User: The target is a phage tail assembly protein from Fusobacteriaceae: MEFKEKNPEGQQKEQKIEINKKKKDYVTVIGGVTTINLKHPIKFNDVDIFEVKMDFNSLNGAKLCEAEVVSQGRYYSPSSEIKFGQAYQAAVGAAAADLPYEAILELKHSDFDILVEVVKGFLLA

The starting minibinder is: SEEAYLRKVERILELLRKVMPPEYARVMKREAEKRIRLFRRSLKKKAKGLSEEEIRKRYRSFYRKLLRWLRKILRRAREAKARAQ

Structure prediction before any mutation:
Amino acid sequence: MEFKEKNPEGQQKEQKIEINKKKKDYVTVIGGVTTINLKHPIKFNDVDIFEVKMDFNSLNGAKLCEAEVVSQGRYYSPSSEIKFGQAYQAAVGAAAADLPYEAILELKHSDFDILVEVVKGFLLA
Amino acid sequence: SEEAYLRKVERILELLRKVMPPEYARVMKREAEKRIRLFRRSLKKKAKGLSEEEIRKRYRSFYRKLLRWLRKILRRAREAKARAQ
């Protein structure tokens, strides 16, 4: 098998993230993909989610505009409950990860905070 | 079969296109597709340890939840359209 970072599983584990609520210790960047290893894995529609892998290079203007539409939450729930200042950031993260928006909204607060901080860094770069 | 479930999903997505603005209908289709892709990837990783019966039950459970979600969206979209008239 070619040198794809997956072959030496132990070497990928050497990049494991230290647990630290003050830092993004759960964040790994490999080959332009930012991976958040969830502190609190979730189960969404009978699927266990242990990580969120965001490929920001997969985004374009159209996907960013669709993220804005998604973040409005018009048909998901009462609109007033989704009008956080971080709703767009969550939607961009969901788009980059190819995950449902509602799955991102189910993250525990510590994982959600890590995700929106990573996305915020992307948007301000 | 998954084909039968997918036909039901497509029918609801078509109904959504009739009762919501195009940009929202497109987003709802995209969100449904992401749910299907997520489920398929998850099942593919676990299929080696599952019987055919277990696999069938997982498809059934997932699509019933997906259809329930889509029907909820459809009801909300129809209500919103009725209020706009």
């Amino acid at each position: 098998m070619e040198f794809k970072e997956k072959n030496p599983e132990g070497q990928q584990k050497e990049q494991k993230i230290e647990i630290n609520k003050k830092k993004k210790d759960y964040v790994t960047v490999i080959g332009g993909v930012t991976t958040i290893n969830l502190k609190h894995p979730i189960k969404f529609n009978d699927v266990d989610i242990f990580e969120v892998k965001m490929d920001f290079n997969s985004l374009n203007g159209a996907k960013l505009c669709e993220a804005e539409v998604v973040s409005q939450g018009r048909y998901y729930s009462p609109s007033s409950e989704i009008k956080f200042g971080q709703a767009y950031q969550a939607a961009v993260g969901a788009a980059a990860a190819d995950l449902p928006y509602e799955a991102i909204l189910e993250l525990k607060h510590s994982d959600f905070d890590i995700l929106v901080e990573v996305v915020k860094g992307f948007l301000l770069a | 079969s998954e084909e039968a479930y997918l036909r039901k999903v497509e029918r609801i997505l078509e109904l959504l296109r009739k009762v919501m603005p195009p940009e929202y209908a497109r987003v709802m289709k995209r969100e449904a597709e992401k749910r299907i892709r997520l489920f398929r990837r998850s099942l593919k990783k676990k299929a080696k340890g599952l019987s055919e019966e277990e696999i069938r039950k997982r498809y059934r459970s997932f699509y019933r939840k997906l259809l329930r979600w889509l029907r909820k969206i459809l009801r909300r979209a129809r209500e919103a359209k009725a209020r706009a008239q």

Where do they meet?

Expert: All structures and outcomes here are computed predictions, not laboratory measurements. The binder's helix 2 crosses a hydrophobic target patch of Phe44, Val47, Leu99 and Pro100 and reaches the target helix bearing Glu66, Val69 and Val70. Its helix 3 meets the target's Asn45, Asp46, Tyr75 and Tyr76. The target's Asp48, Asp98 and Glu102 add negative charge to the site. Each design modifies the incumbent, the best binder so far, and is compared with it.

User: What does R30K+R37T do?

Expert: It ranks worse than the start. On helix 2, Lys30 keeps the salt bridge to target Glu66, but Thr37 loses the one to target Asp98. The binder's Lys34 also lets go of target Asp98 and Leu99, which may contribute.

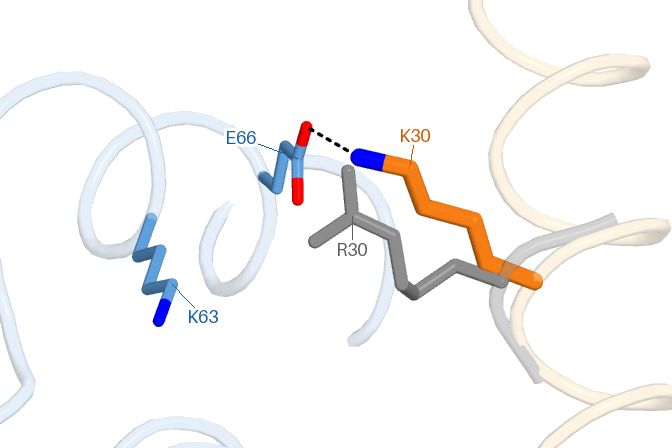
R30K is shown near target Lys63 and Glu66, with the old side chain gray, the new one orange and target residues blue. Dashes in these pictures mark polar contacts in a single prediction; some don't hold up in repeat predictions, and the text doesn't count them.

User: And V27A+R35M?

Expert: Predicted affinity is higher, making this the incumbent. On helix 2, Ala27 only grazes target Glu66, Val69 and Val70, where valine rested. Met35 gives up arginine's salt bridge to target Glu102 but lies against that residue, Phe44 and Pro100. A flexible, nonpolar chain plausibly suits those rings, though either substitution could be responsible.

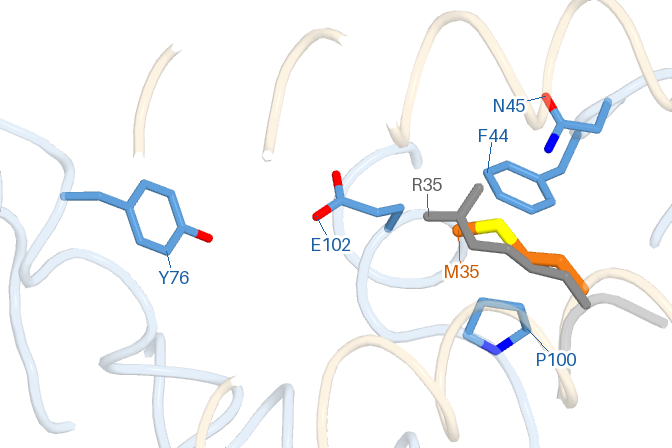
R35M is shown with target Phe44, Pro100 and Glu102.

User: How about K34A+M35R?

Expert: It scores far below the incumbent. Arg35 regains its bridge to target Glu102, while Ala34 keeps only target Pro100, losing lysine's contact with Leu99. Helix 3 also parts from target Asn45. The restored charge pair apparently cannot make up for the lost packing.

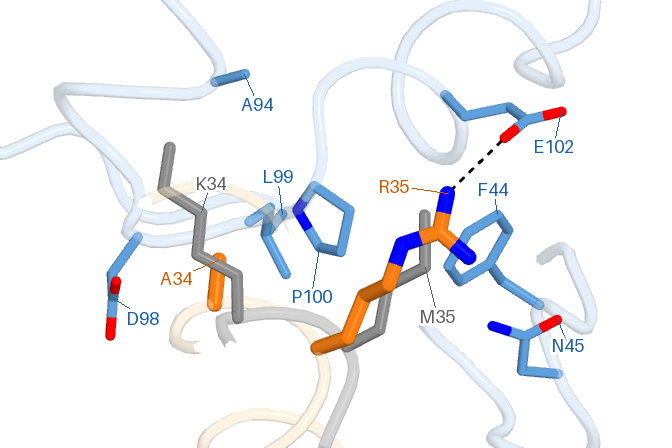
M35R and K34A appear among target Phe44, Leu99, Pro100 and Glu102.

User: What comes of R30E+F39Y?

Expert: A predicted loss. Glu30 still touches target Glu66, but an attractive pair becomes two acids, which probably repel. Further along helix 2, Tyr39 only brushes target Val47, against which phenylalanine packed.

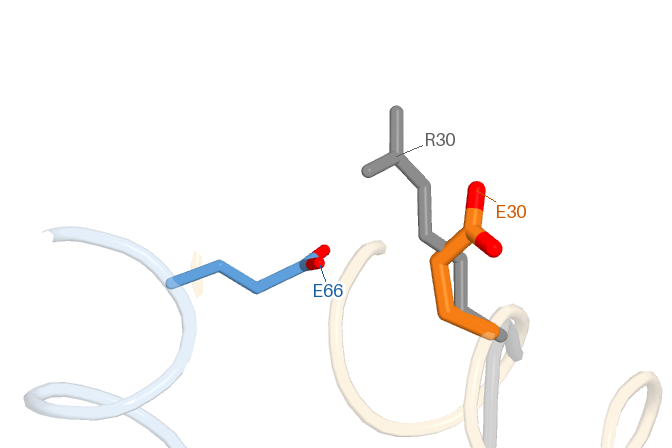
R30E is drawn beside target Glu66.

User: How does A27N+S61F fare?

Expert: It is inferior by the score. Asn27 contacts target Val69 and Val70 more than alanine does, but brings a polar amide to nonpolar groups. On helix 3, Phe61 trades serine's hydrogen bond to target Asp46 for packing there and on Asn45, and the binder's Lys65 loses its bridge to that aspartate. Both changes may leave polar groups unsatisfied.

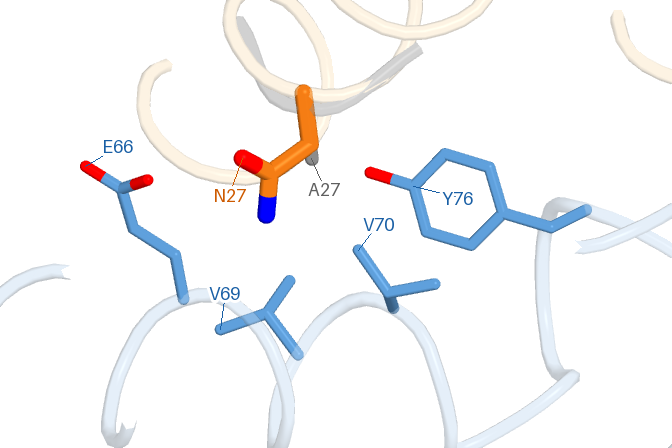
A27N is shown with target Glu66, Val69 and Val70.

User: What about M35L+L38V?

Expert: It ranks far worse, and its placement on the target is too uncertain to read contacts from. In the incumbent, Met35 and Leu38 together cover target Phe44, Val47, Leu99 and Pro100. Both replacements remain hydrophobic, so reach and shape probably matter here.

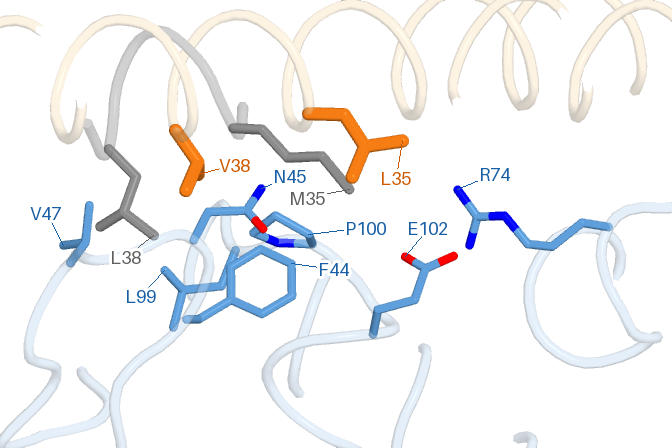
L38V and M35L appear with target Phe44, Val47, Leu99 and Pro100.

User: And E31K+M35F?

Expert: Predicted affinity is far lower, with no reliable bound arrangement. The incumbent's Glu31, on helix 2, touches target Val70 and hydrogen-bonds to the backbone of target Tyr101. Lysine cannot accept such a bond, and phenylalanine is bulkier than the methionine beside target Phe44 and Pro100, but these explanations are conjecture.

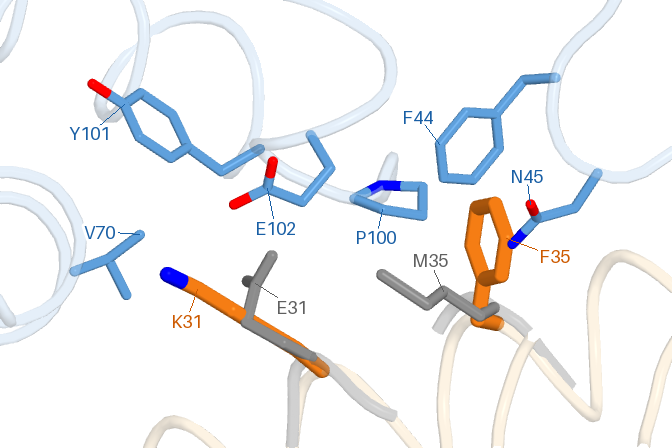
M35F and E31K are laid onto the earlier design's pose, near target Phe44, Val70, Pro100 and Tyr101.

User: What happens with R37A+R83P?

Expert: It ranks about level, so the incumbent stays. Ala37 drops the salt bridge to target Asp98, and Pro83, at the end of helix 3, loses a faint contact with target Ser77. That bridge seems dispensable, so its loss alone is unlikely to explain R30K+R37T.

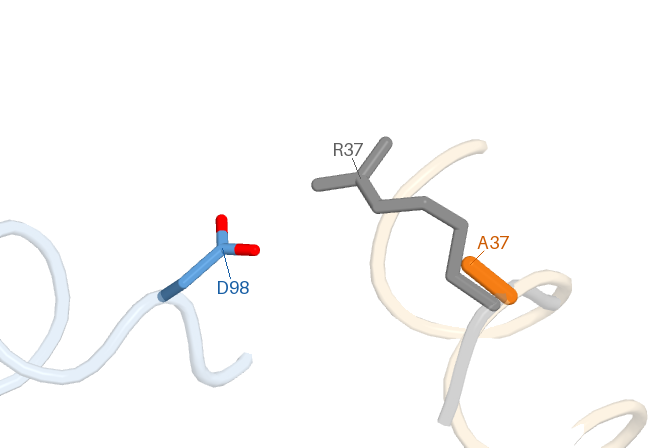
R37A is drawn with target Asp98.

User: How does K34R+M35H compare?

Expert: It is far inferior by the score. Arg34 adds target Ala95 and Asp98 to lysine's contacts, while His35 keeps target Phe44 and Pro100 but loses Glu102. Elsewhere, the binder's Phe39, Lys46 and Ser61 lose their links to target Val47, Asp48 and Asp46, and its Arg30 nears the like-charged target Lys63. The local additions may come at the expense of the wider fit.

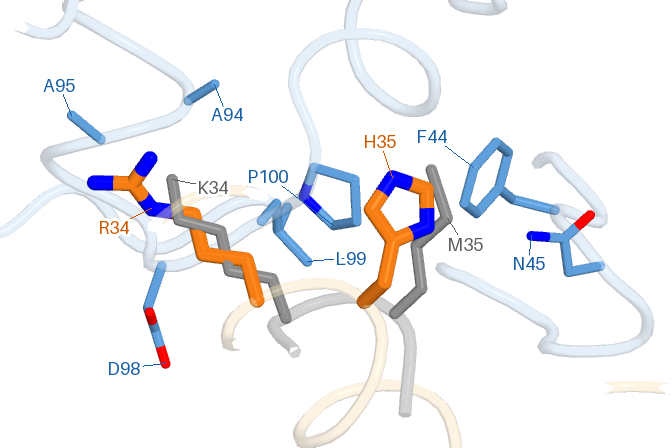
K34R and M35H appear among target Phe44, Ala95, Asp98, Leu99 and Pro100.

User: What of M35F+A77V?

Expert: This scores below the incumbent. Phe35 keeps methionine's partners, and Val77 on helix 3 presses on target Tyr76, which alanine hardly reaches. The binder's Phe62 loses target Asn45, but the contacts offer no clear cause. Since Phe35 fares much worse alongside E31K, suspicion falls on Lys31 in that earlier design.

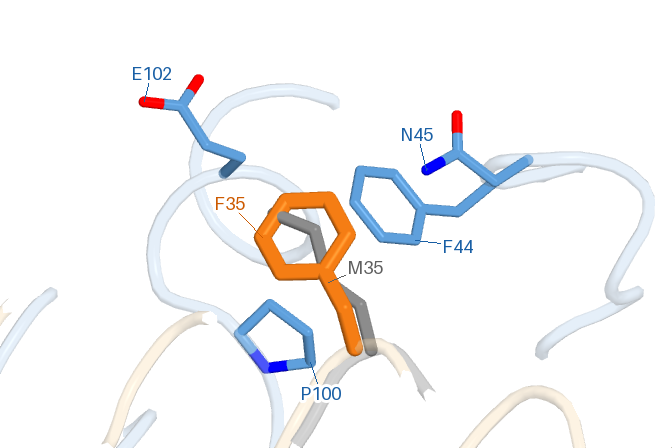
M35F is shown with target Phe44, Pro100 and Glu102.

User: And Y24H+E31Q?

Expert: Predicted affinity is essentially unchanged, and neither substitution is kept. His24, on helix 2, retains tyrosine's contacts with target Val69 and Tyr75, loses Gly73 and hydrogen-bonds to target Gln72. Gln31 preserves the contact with target Val70 and the bond to the Tyr101 backbone, suggesting that hydrogen bonding matters more here than charge.

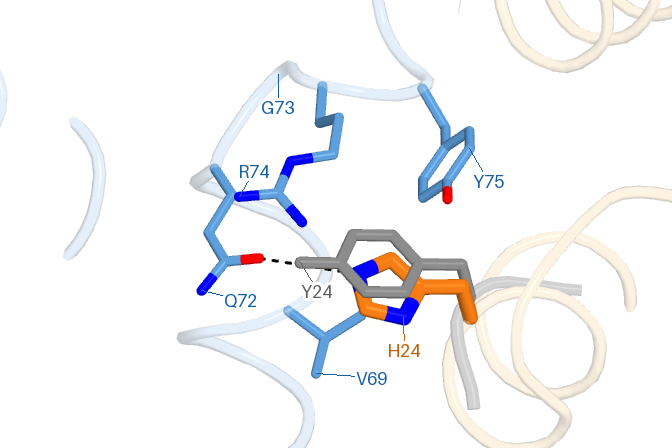
Y24H is drawn near target Val69, Gln72 and Tyr75.

User: What does Y24N+F62Y give?

Expert: A large predicted loss. The short Asn24 keeps target Val69 but loses Gly73 and Tyr75, while Tyr62 on helix 3 meets target Asn45 as phenylalanine does. Reduced reach at position 24 may hurt, though the added hydroxyl at 62 cannot be ruled out.

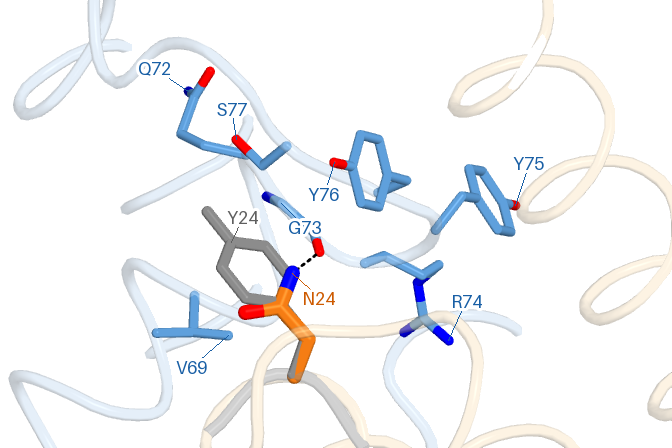
Y24N appears with target Val69, Gly73 and Tyr75.

User: How about R68K+R76E?

Expert: It is superior by the score and becomes the incumbent. Both positions lie on helix 3. Position 68 has no lasting target contact before or after, and Glu76 gives up arginine's contact with target Tyr76. The contacts do not explain the gain; one possibility is less repulsion within this very basic helix.

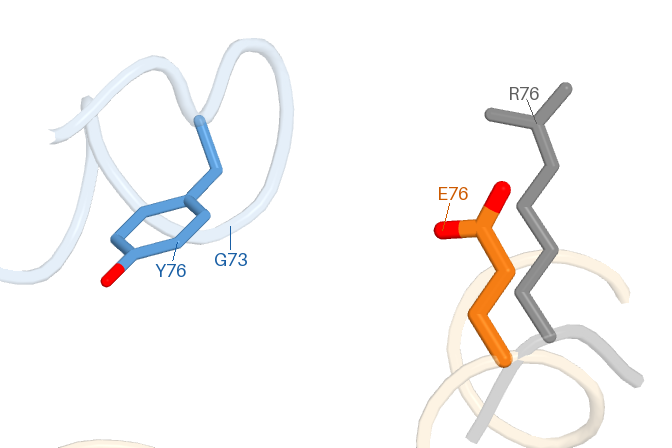
R76E is shown near target Gly73 and Tyr76.

User: What happens with Y24R+R30H?

Expert: It ranks better, and both substitutions carry forward. Arg24 still lies against target Val69 and hydrogen-bonds to its backbone, replacing tyrosine's bond to target Gln72. His30 stays against target Glu66, with a hydrogen bond in place of the salt bridge. The binder's Trp69 loses its bond to target Glu102. The new donors may fit the target helix better, but their contributions cannot be separated.

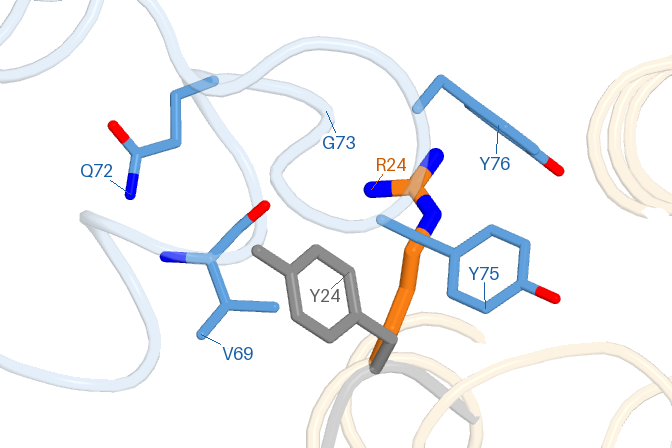
Y24R is drawn with target Val69, Gln72 and Tyr75.

User: And K34N+A80M?

Expert: Predicted affinity is lower. Lys34 stretches along target Asp98, Leu99 and Pro100 and bonds to the Leu99 backbone, whereas Asn34 reaches only Pro100. Met80 gives helix 3 a new contact with target Tyr75, and the binder's Glu31 shifts from target Val70 toward Pro100, Tyr101 and Glu102. Losing lysine's reach is a plausible cause.

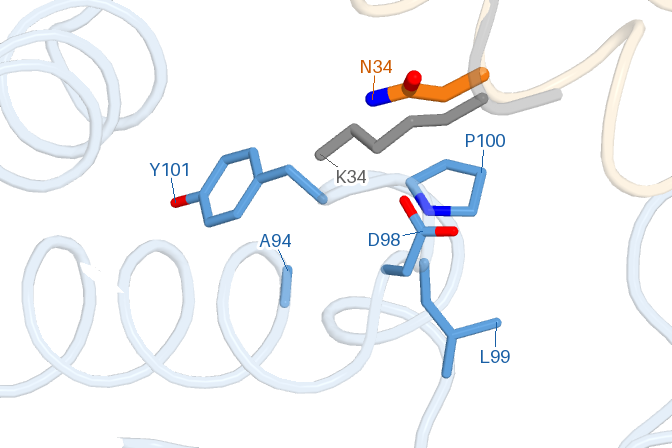
K34N appears beside target Asp98, Leu99 and Pro100.

User: How does A27S+E76W do?

Expert: It ranks worse. Ser27 touches target Glu66 as alanine does, Trp76 reaches target Tyr75 where glutamate has no steady partner, and the binder's Glu31 loses target Val70. Added polarity at 27 or the lost charge at 76 might outweigh the aromatic contact.

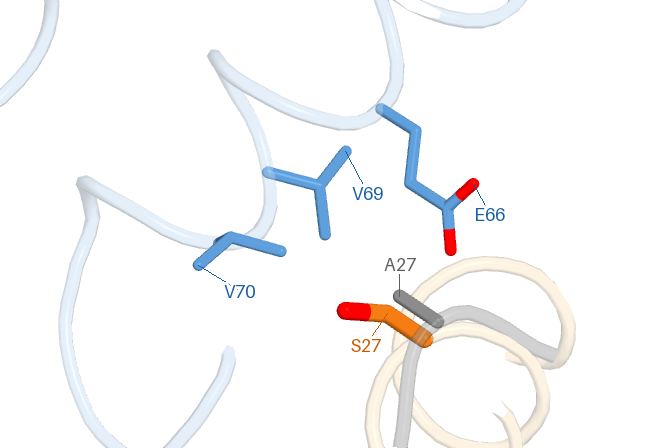
A27S is shown with target Glu66, Val69 and Val70.

User: What about L15M+K72R?

Expert: It scores about the same, leaving the incumbent in place. Position 15, on helix 1, makes no stable target contact with either side chain. On helix 3, Arg72 approaches target Arg74 where lysine had no regular partner, but the like charges carry no evident cost.

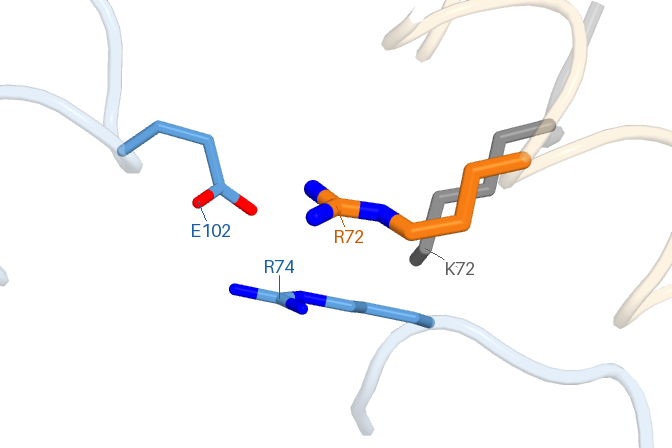
K72R is drawn near target Arg74 and Glu102.

User: Which design is best overall?

Expert: The one carrying Y24R+V27A+R30H+R35M+R68K+R76E, which ranks far better than the start and has a confidently predicted interface. Its sequence is: SEEAYLRKVERILELLRKVMPPERARAMKHEAEKMIRLFRRSLKKKAKGLSEEEIRKRYRSFYRKLLKWLRKILREAREAKARAQ

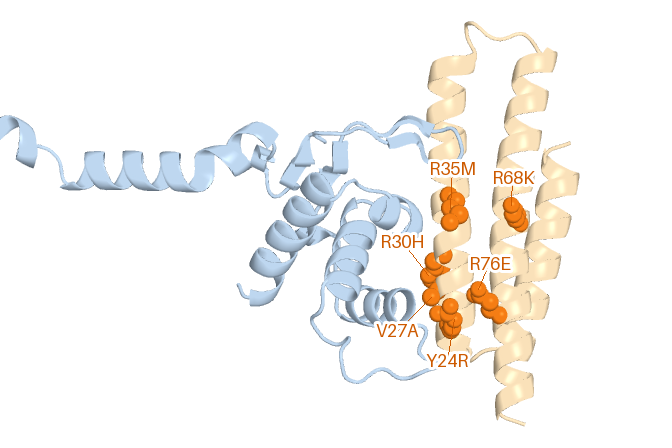
The final complex shows the target in pale blue and the binder in pale orange, with side chains that differ from the start as orange spheres.

User: What does this target want from a binder?

Expert: Substitutions come in pairs, so preferences at single positions are inferences. The predictions favor a hydrophobic center on helix 2, with flexible Met35, Leu38 and Phe39 covering target Phe44, Val47, Leu99 and Pro100. Beside it they favor hydrogen bonds to the target backbone: Lys34 to target Leu99, glutamate or glutamine at 31 to target Tyr101, and long Arg24 to target Val69. Small Ala27 and the donor His30 suit the surface around target Glu66. The binder's Lys46, Ser61, Phe62 and Lys65 hold the target's Asn45, Asp46 and Asp48, while its Trp69 rests on target Glu102.

The predictions disfavor designs that replace Lys34, Met35 or Leu38, or that put an acid at 30, lysine at 31, asparagine at 24 or a polar group at 27. Extra contact is no guarantee of predicted affinity: designs adding hydrophobic bulk at 61, 76, 77 or 80 all rank worse, while the best keeps Glu76, which has no steady target partner.